Researcher: How does an antibody grip a small, greasy loop surrounded by charged groups, many of them acidic? That is the problem at this site on small ribosomal subunit protein eS24.

The target sequence is: MDIDIIEEDENPMLHRTDVRFEVVHDEATPSRLSVRDSLAATLNKDAEEVVIHKLDTKFGMRKTVGYAKVYDNPEYARDVEQDHMLERNKIVADGEEEAEEA

The starting Fv is: VH: EVQLVESGGGLVKPGGSLRLSCAASGFTFSKYLMHWVRQTPEKRLEWVATISPDGNKTYFPDSVKGRFTISRDNAKNSLYLQMNSLRAEDTAVYYCARDDIGALLRGDDDSSVWGQGTTVTVSS VL: DIVMTQTPLSLSVTPGQPASISCKSSQRVQDWDGNYFLNWYLQKPGQSPQLLIYYASNRFSGVPDRFSGSGSGTDFTLKISRVEAEDVGVYYCMQLLRVPFTFGGGTKVEIK

The predicted pose of the binder on its target:
Amino acid sequence: MDIDIIEEDENPMLHRTDVRFEVVHDEATPSRLSVRDSLAATLNKDAEEVVIHKLDTKFGMRKTVGYAKVYDNPEYARDVEQDHMLERNKIVADGEEEAEEA
Amino acid sequence: EVQLVESGGGLVKPGGSLRLSCAASGFTFSKYLMHWVRQTPEKRLEWVATISPDGNKTYFPDSVKGRFTISRDNAKNSLYLQMNSLRAEDTAVYYCARDDIGALLRGDDDSSVWGQGTTVTVSS
Amino acid sequence: DIVMTQTPLSLSVTPGQPASISCKSSQRVQDWDGNYFLNWYLQKPGQSPQLLIYYASNRFSGVPDRFSGSGSGTDFTLKISRVEAEDVGVYYCMQLLRVPFTFGGGTKVEIK
Repeated sequence: MDIDIIEEDENPMLHRTDVRFEVVHDEATPSRLSVRDSLAATLNKDAEEVVIHKLDTKFGMRKTVGYAKVYDNPEYARDVEQDHMLERNKIVADGEEEAEEA
Repeated sequence: EVQLVESGGGLVKPGGSLRLSCAASGFTFSKYLMHWVRQTPEKRLEWVATISPDGNKTYFPDSVKGRFTISRDNAKNSLYLQMNSLRAEDTAVYYCARDDIGALLRGDDDSSVWGQGTTVTVSS
Repeated sequence: DIVMTQTPLSLSVTPGQPASISCKSSQRVQDWDGNYFLNWYLQKPGQSPQLLIYYASNRFSGVPDRFSGSGSGTDFTLKISRVEAEDVGVYYCMQLLRVPFTFGGGTKVEIK
């Protein structure tokens, strides 16, 4: 899949950048985590710093428009994001991170 | 106990430069995102600059970008604003602020503190 | 830039009566989760601004419960259920979703 960044808006008070992007894909609509990992690689960020909020596939097209919040570190994402959003992005479910922080 | 004290304000001619300082005490300065906010003579509040806790990211509105520089020295618990090419519209009271909404969400209930301000007057 | 418009510009209130201040943003200040990135500050006479409300409706530590914030979309309201003498000053809203961060023009609250 190819990821094109459409817009980046920094929000320093929340330690993040809001990103609108487009995914061009040849096959089925990509998974949220597949998009997250590709976007993180494109932005040179860790996967746990990237929270996918919306993916909207255009009717009859092999394009998906997305909206993500990209944090300066994973702790800020956990502080700001709702639990269900963290779970969808595999952030809250990482008990290993919490145990390693202790 | 948590305290922010600004200094370095004064009268300066257009095109001049001025360096503001903010001394922080009563908290772990290096943990917090820090800001400069100014208040014009008309009592409007304007965000001026933000710096990340480690000092590696800085942010400015277009009105001061390229003219102002924000920096911090975490070893000295100090925040700085270097103002160059000053204009009459830069006349204001300049506040140093710890206003880190991310820290509030982490449960740091003392994460919004503003200093008393220092006055900058740019007059020809 | 997101323009924040406050009304009224000034408000004269009999002690013990309610007060209501409006803040309207030129664009939504809401993220995908439904969180509103809007703060309210009070600047008492001779003092620096102090945080009252964050995320549109959360009271900052130590803020009396007579202060409440509400709103949705682009329309936000700060309410004071019973105004006291210590509530005199200028109230500002601020959006913190988009750089540049922007404040409303302020609302002066006085006791009559």

Modeller: At the start, hydrophobic side chains from both chains gather around the target's P12, M13 and L14, with salt bridges farther out. Every structure and shift in binding here is a prediction, not a measurement. Numbering is sequential along each chain; binder residues carry VH or VL, and the rest are the target's. Each mutant is built on the best design so far, the parent.

Researcher: Does VL W32Q with VL F101M weaken the interaction?

Modeller: Yes, it is predicted to. In the parent, VL W32 lies against K54 and Y67, and VL F101 against P12 and M13. Replacing both rings with flexible chains probably costs packing, but the mutant cannot be placed reliably.

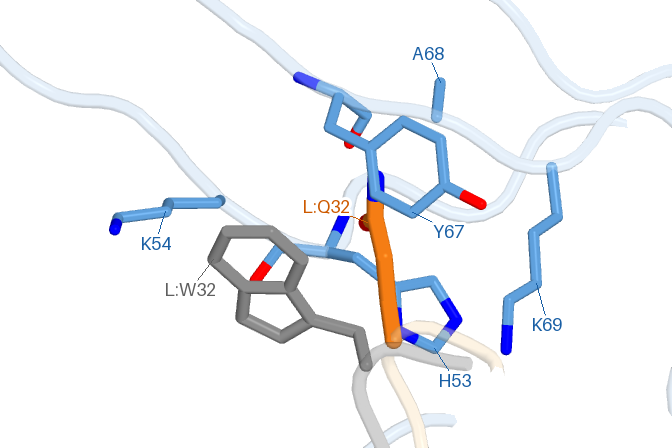
VL W32Q overlaid on the parent's pose, with the old side chain gray, the new one orange and target residues, including K54 and Y67, blue. Dashes in these pictures mark polar contacts in a single prediction; the discussion ignores those that don't recur across predictions.

Researcher: With VH I101S and VL F37M, is binding tightened or loosened?

Modeller: Greatly loosened, by the look of the prediction. VH I101 covers M13 and L14, and VL F37 also meets L14. The mutant's pose is uncertain, but a small, polar serine seems a poor cover for that greasy pair.

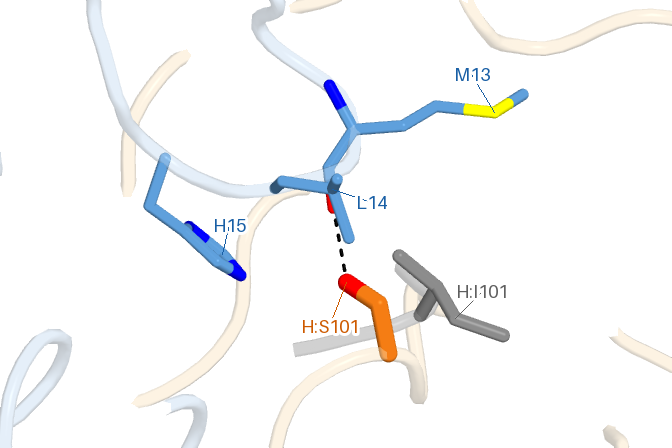
VH I101S beside target M13, L14 and H15.

Researcher: Tell me if VH R106G with VL L97F compromises binding.

Modeller: Yes, modelled binding is compromised. Glycine cannot keep the salt bridge from VH R106 to D79, while VL L97 only grazes E10 and N11. Without a dependable pose, I cannot say how the phenylalanine fits.

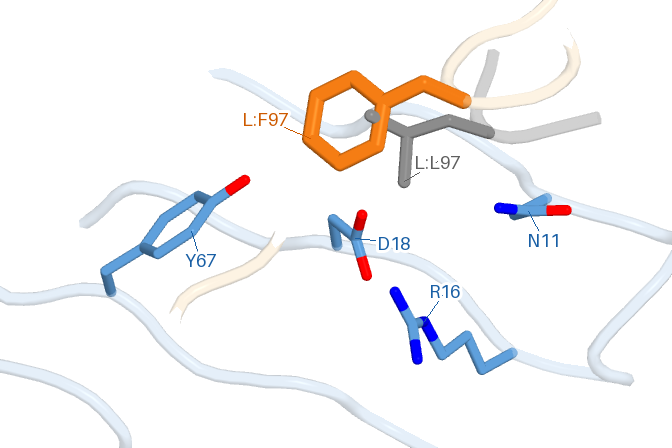
VL L97F near target N11, R16, D18 and Y67.

Researcher: How does VH A103R with VH L105I stack up against the parent?

Modeller: Ahead on predicted binding, so both changes carry forward. VH R103 brushes D79, where alanine has no steady contact, and VH I105 trades leucine's light touch on D79 and V80 for one on L14. The pose also shifts: VH R106 gains a hydrogen bond to the E81 backbone, and VL W32 reaches D18 and V19. The benefit may be largely indirect.

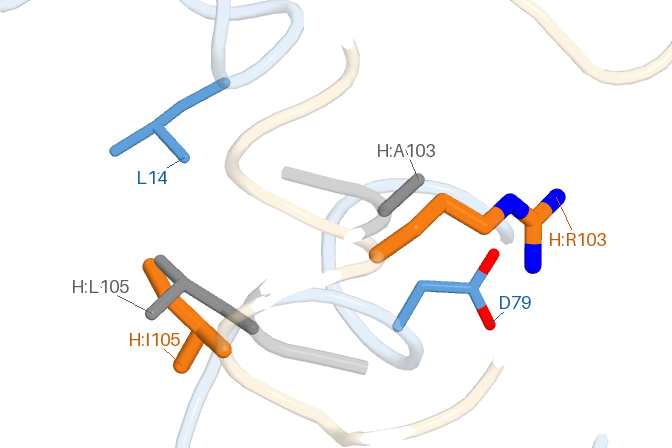
VH L105I and VH A103R near target L14 and D79, with the old binder overlaid on the new pose.

Researcher: Would you keep or drop VH L33T with VH D99M?

Modeller: Either way; computed binding hardly shifts, so the parent stays. VH L33 rests on M13 and H15, whereas threonine keeps only H15 and hydrogen-bonds to it. VH M99 meets M13 more fully than aspartate does, which may compensate.

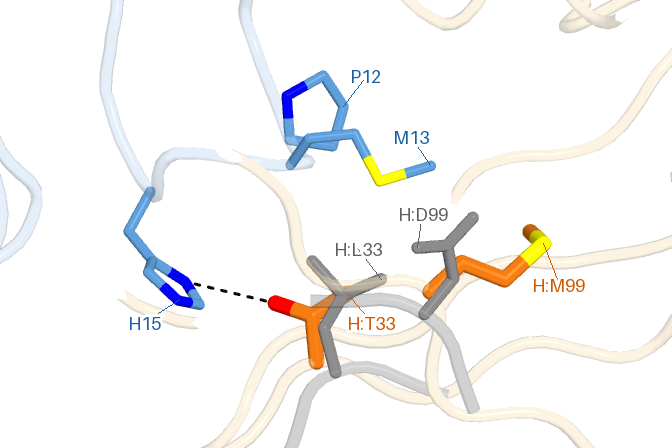
VH L33T and VH D99M beside target P12, M13 and H15.

Researcher: Does VH I101M with VH R106N weaken the interaction?

Modeller: Yes, in the prediction it does. Methionine retains the M13 contact. Asparagine bonds to the backbone of D79 and V80, where arginine bonds to that of D79 and E81. Losing reach and positive charge beside this acidic stretch is a plausible cause.

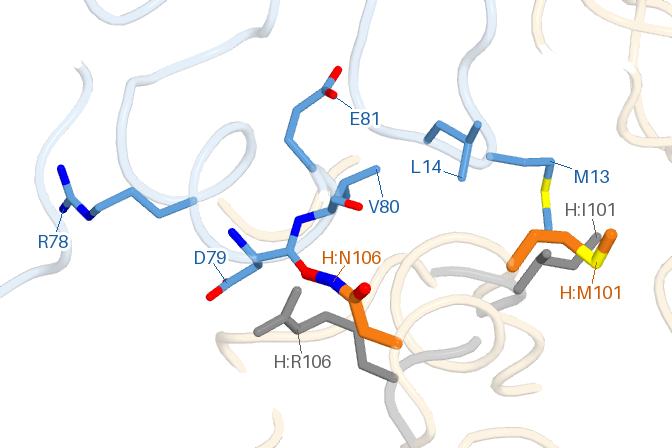
VH R106N and VH I101M with target M13, L14 and R78 through E81.

Researcher: Do VH P53V and VH K57R tighten binding or loosen it?

Modeller: They loosen it, as modelled. Valine keeps proline's contact with Y76 but loses H15. Arginine keeps lysine's salt bridge to D72 and adds one to E10, and hydrogen bonds appear elsewhere, so the contacts don't readily explain the decline.

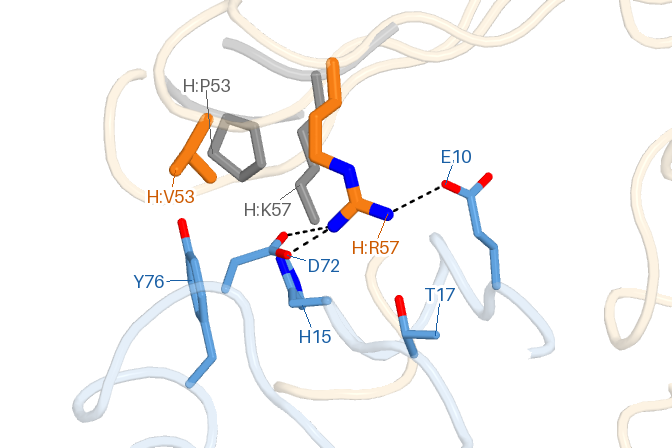
VH K57R and VH P53V with target E10, H15, D72 and Y76.

Researcher: Tell me whether VL R98K with VL F101M compromises binding.

Modeller: Yes, predicted binding suffers badly, and no trustworthy pose emerges. Lysine keeps the charge but may not reproduce arginine's pairing with D9, and methionine lacks a flat face for P12 and M13. Either could be responsible.

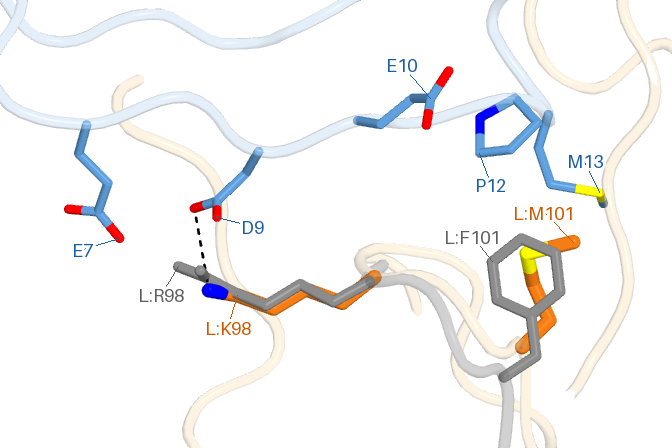
VL F101M and VL R98K near target D9, P12 and M13.

Researcher: How does VH G102N with VL D31P compare with the parent?

Modeller: Far behind on computed binding, with its placement unresolved. VH G102 skims M13 and L14, where a side chain may not fit. Proline removes the VL D31 salt bridge to R16 and could distort its loop.

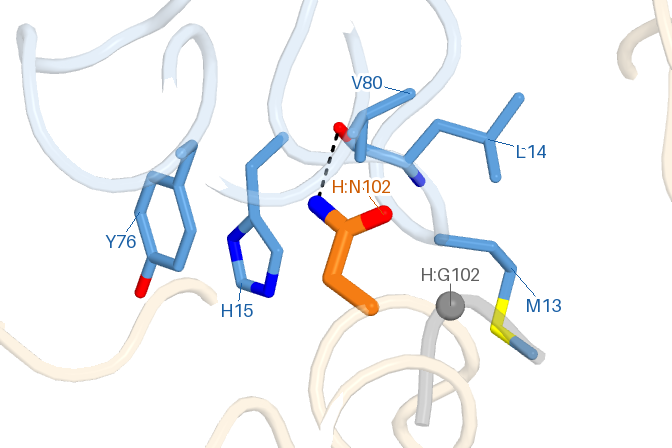
VH G102N among target M13, L14, H15, Y76 and V80.

Researcher: Would you keep VH R103W with VH R106S?

Modeller: Drop it; expected binding falls sharply. Both arginines sit by D79, and VH R106 bonds to the backbone there. The new contacts are uncertain, but removing two positive charges from beside an acidic surface probably hurts.

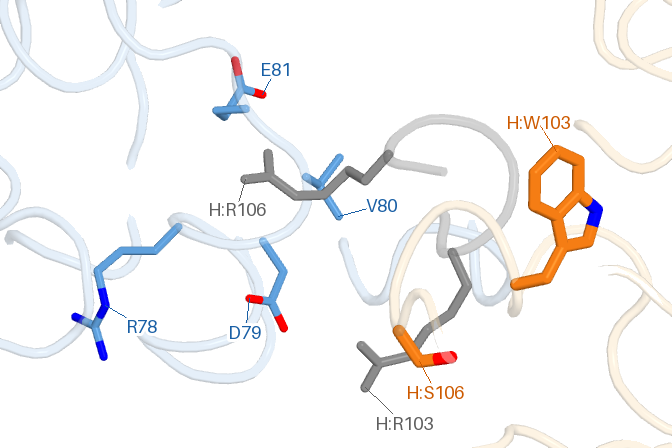
VH R106S and VH R103W overlaid on the parent's pose, by target R78 through E81.

Researcher: Does VH L33M with VL W32F weaken the interaction?

Modeller: No, the modelled interaction tightens, and this becomes the parent. VH M33 adds P12 to leucine's M13 and H15, perhaps because an unbranched chain follows the loop more closely. VL F32 keeps D18 and Y67, gives up V19, and gains packing and a backbone hydrogen bond with H53. Neither change can take sole credit.

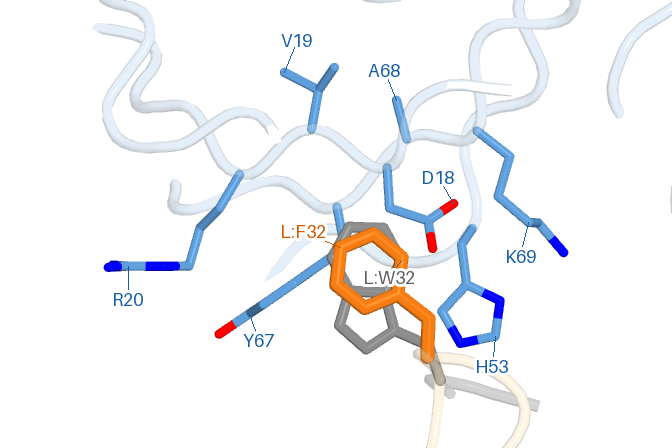
VL W32F among target D18, V19, H53 and Y67.

Researcher: With VL F32W and VL V99T, is binding tightened or loosened?

Modeller: Much loosened, according to the prediction. Tryptophan picks up V19 and R20 but loses H53, and VL D33 loses its bonds to R16 and H53. Threonine scarcely reaches P12, which valine sits against; a hydroxyl may be unwelcome beside that nonpolar ring.

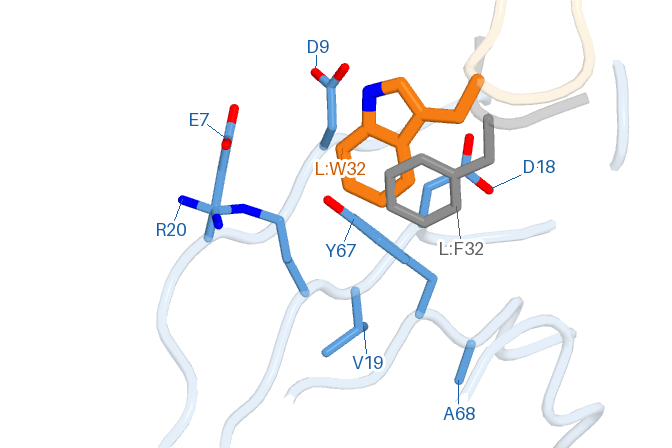
VL F32W near target D18, V19, R20 and Y67.

Researcher: Tell me if VH Y59S with VL L97F compromises binding.

Modeller: Yes, severely, as computed. VH Y59 lies on E10 and P12 and hydrogen-bonds to E10, while serine, apparently too short, holds neither. VL F97 stays as peripheral as the leucine. Elsewhere VL F32 loses H53, and new salt bridges from VL R28 to E7 and D9 don't rescue the mutant.

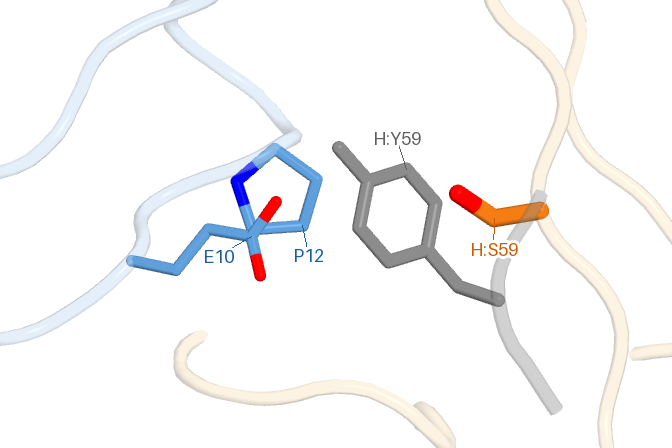
VH Y59S beside target E10 and P12.

Researcher: How does VH D99L with VL F32W stack up?

Modeller: Ahead in predicted binding, making it the new parent. Tryptophan now spans D18, V19, H53, Y67, A68 and K69, and VH L104 settles onto L14. VH L99 only brushes M13, as aspartate does, but removing a charge beside methionine may help. Since VL F32W also appears in a much poorer mutant, its value may depend on the accompanying change.

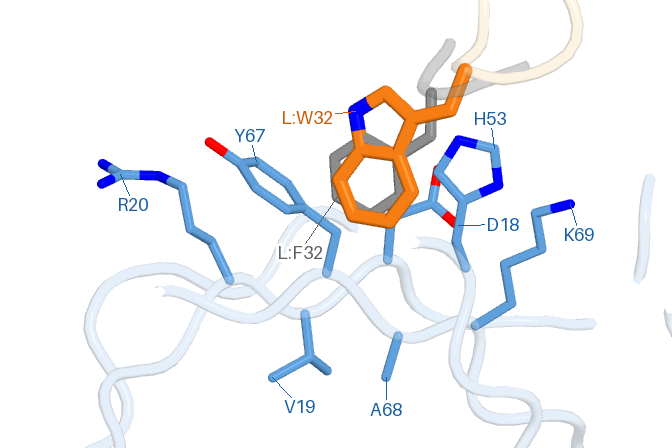
VL F32W with target D18, V19, H53 and Y67 through K69.

Researcher: Keep or drop VH M33L with VL Y55F?

Modeller: Either way; modelled binding is about level, and the parent stands. Leucine gives up P12 but holds M13 and H15, and neither ring at VL 55 makes steady contact. VH Y59 loses its hydrogen bond to E10, suggesting that bond is dispensable here.

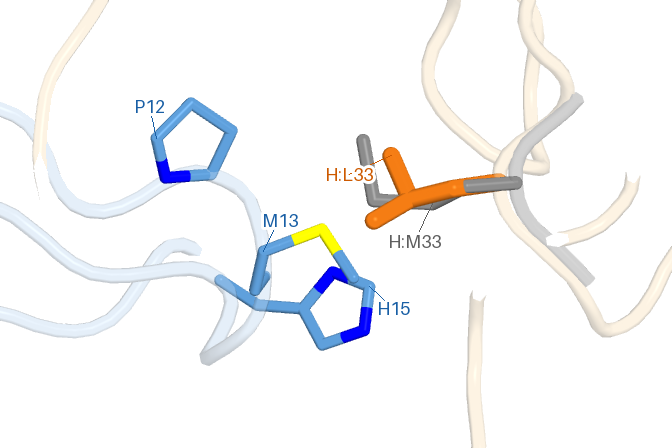
VH M33L beside target P12, M13 and H15.

Researcher: Does VH M33L with VH R106G weaken the interaction?

Modeller: Yes, the computed interaction is weaker. VH R106 bonds to the backbone of R78, D79 and E81 and pairs with D83; glycine merely grazes D79. Leucine again loses P12, and VH L104 leaves L14. Because VH M33L is tolerated in the previous mutant, the missing arginine is the likelier cause.

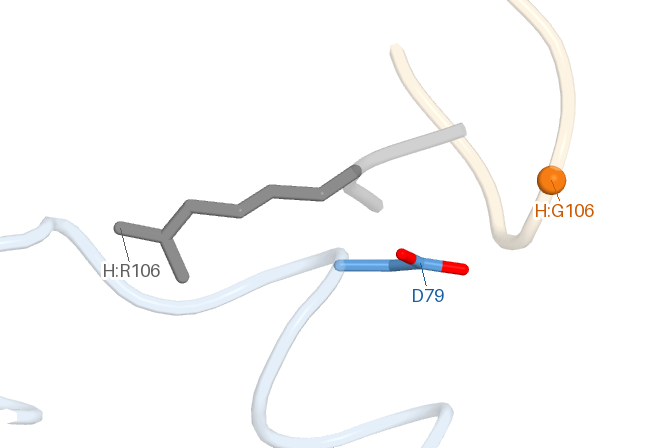
VH R106G by target D79, with the old binder overlaid on the new pose.

Researcher: With VH R106P and VL R98Q, is binding tighter or looser?

Modeller: Far looser, the prediction suggests. Proline forfeits those backbone bonds and the D83 bridge. Glutamine loses the VL R98 salt bridges to D9 and D18 and only skims E10. Two acidic patches lose their partners at once, which may explain the size of the drop.

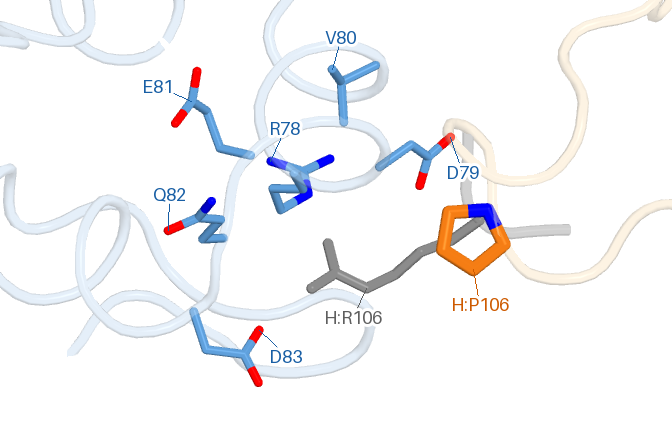
VH R106P alongside target R78 through D83.

Researcher: Tell me whether VL D31L with VL F37Y compromises binding.

Modeller: Yes, it is expected to. Leucine exchanges the R16 salt bridge for contact with D18, while tyrosine keeps L14 and hydrogen-bonds to R16. That neutral bond may not replace a charge pair, though contacts also shift elsewhere, with VH M33 losing M13.

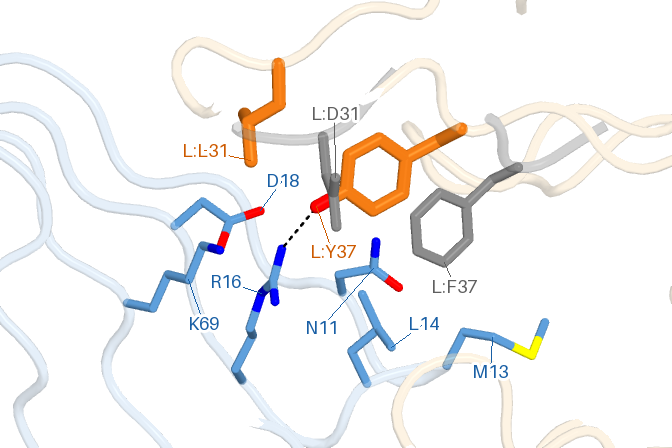
VL F37Y and VL D31L near target L14, R16 and D18.

Researcher: Which design comes out best overall?

Modeller: The one carrying VH L33M, VH D99L, VH A103R and VH L105I, with VL back at its starting sequence. Its predicted binding is far better than the start's, and confidence in the modelled interface is moderate.

Its sequence is: VH: EVQLVESGGGLVKPGGSLRLSCAASGFTFSKYMMHWVRQTPEKRLEWVATISPDGNKTYFPDSVKGRFTISRDNAKNSLYLQMNSLRAEDTAVYYCARLDIGRLIRGDDDSSVWGQGTTVTVSS VL: DIVMTQTPLSLSVTPGQPASISCKSSQRVQDWDGNYFLNWYLQKPGQSPQLLIYYASNRFSGVPDRFSGSGSGTDFTLKISRVEAEDVGVYYCMQLLRVPFTFGGGTKVEIK

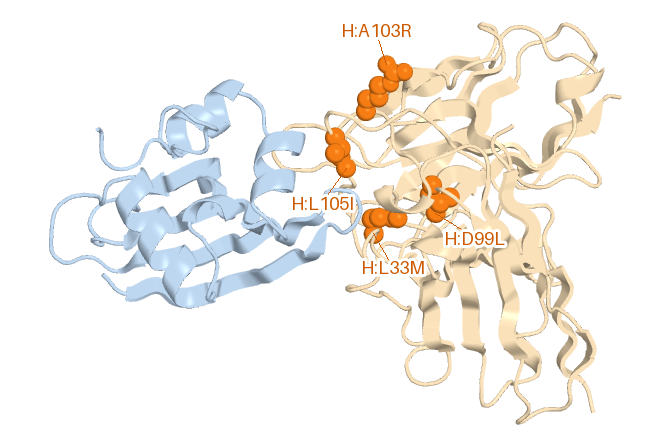
The whole final complex, with the target pale blue, the binder pale orange and side chains that differ from the start as orange spheres.

Researcher: So what does this target want from a binder?

Modeller: The predictions favor a largely nonpolar cradle for P12, M13 and L14: methionine or leucine at VH 33, aliphatic chains at VH 99, VH 101, VH 104, VH 105 and VL 99, and rings at VH 59, VL 37 and VL 101. Beside it, they favor tryptophan or phenylalanine at VL 32, across the strands bearing D18 and Y67.

Around the rim, they favor complementary charges. The best supported is VH R106, which engages both backbone and carboxylate between R78 and D83; every mutant replacing it falls behind. VL R98 faces D9 and D18, VH K57 faces E10 and D72, and VL D31 faces R16.

They disfavor serine in place of large contact residues, methionine for the VL phenylalanines, and removal of those rim charges, and an added salt bridge is no guarantee of improvement. Because the changes come in pairs, each single-position preference remains an inference.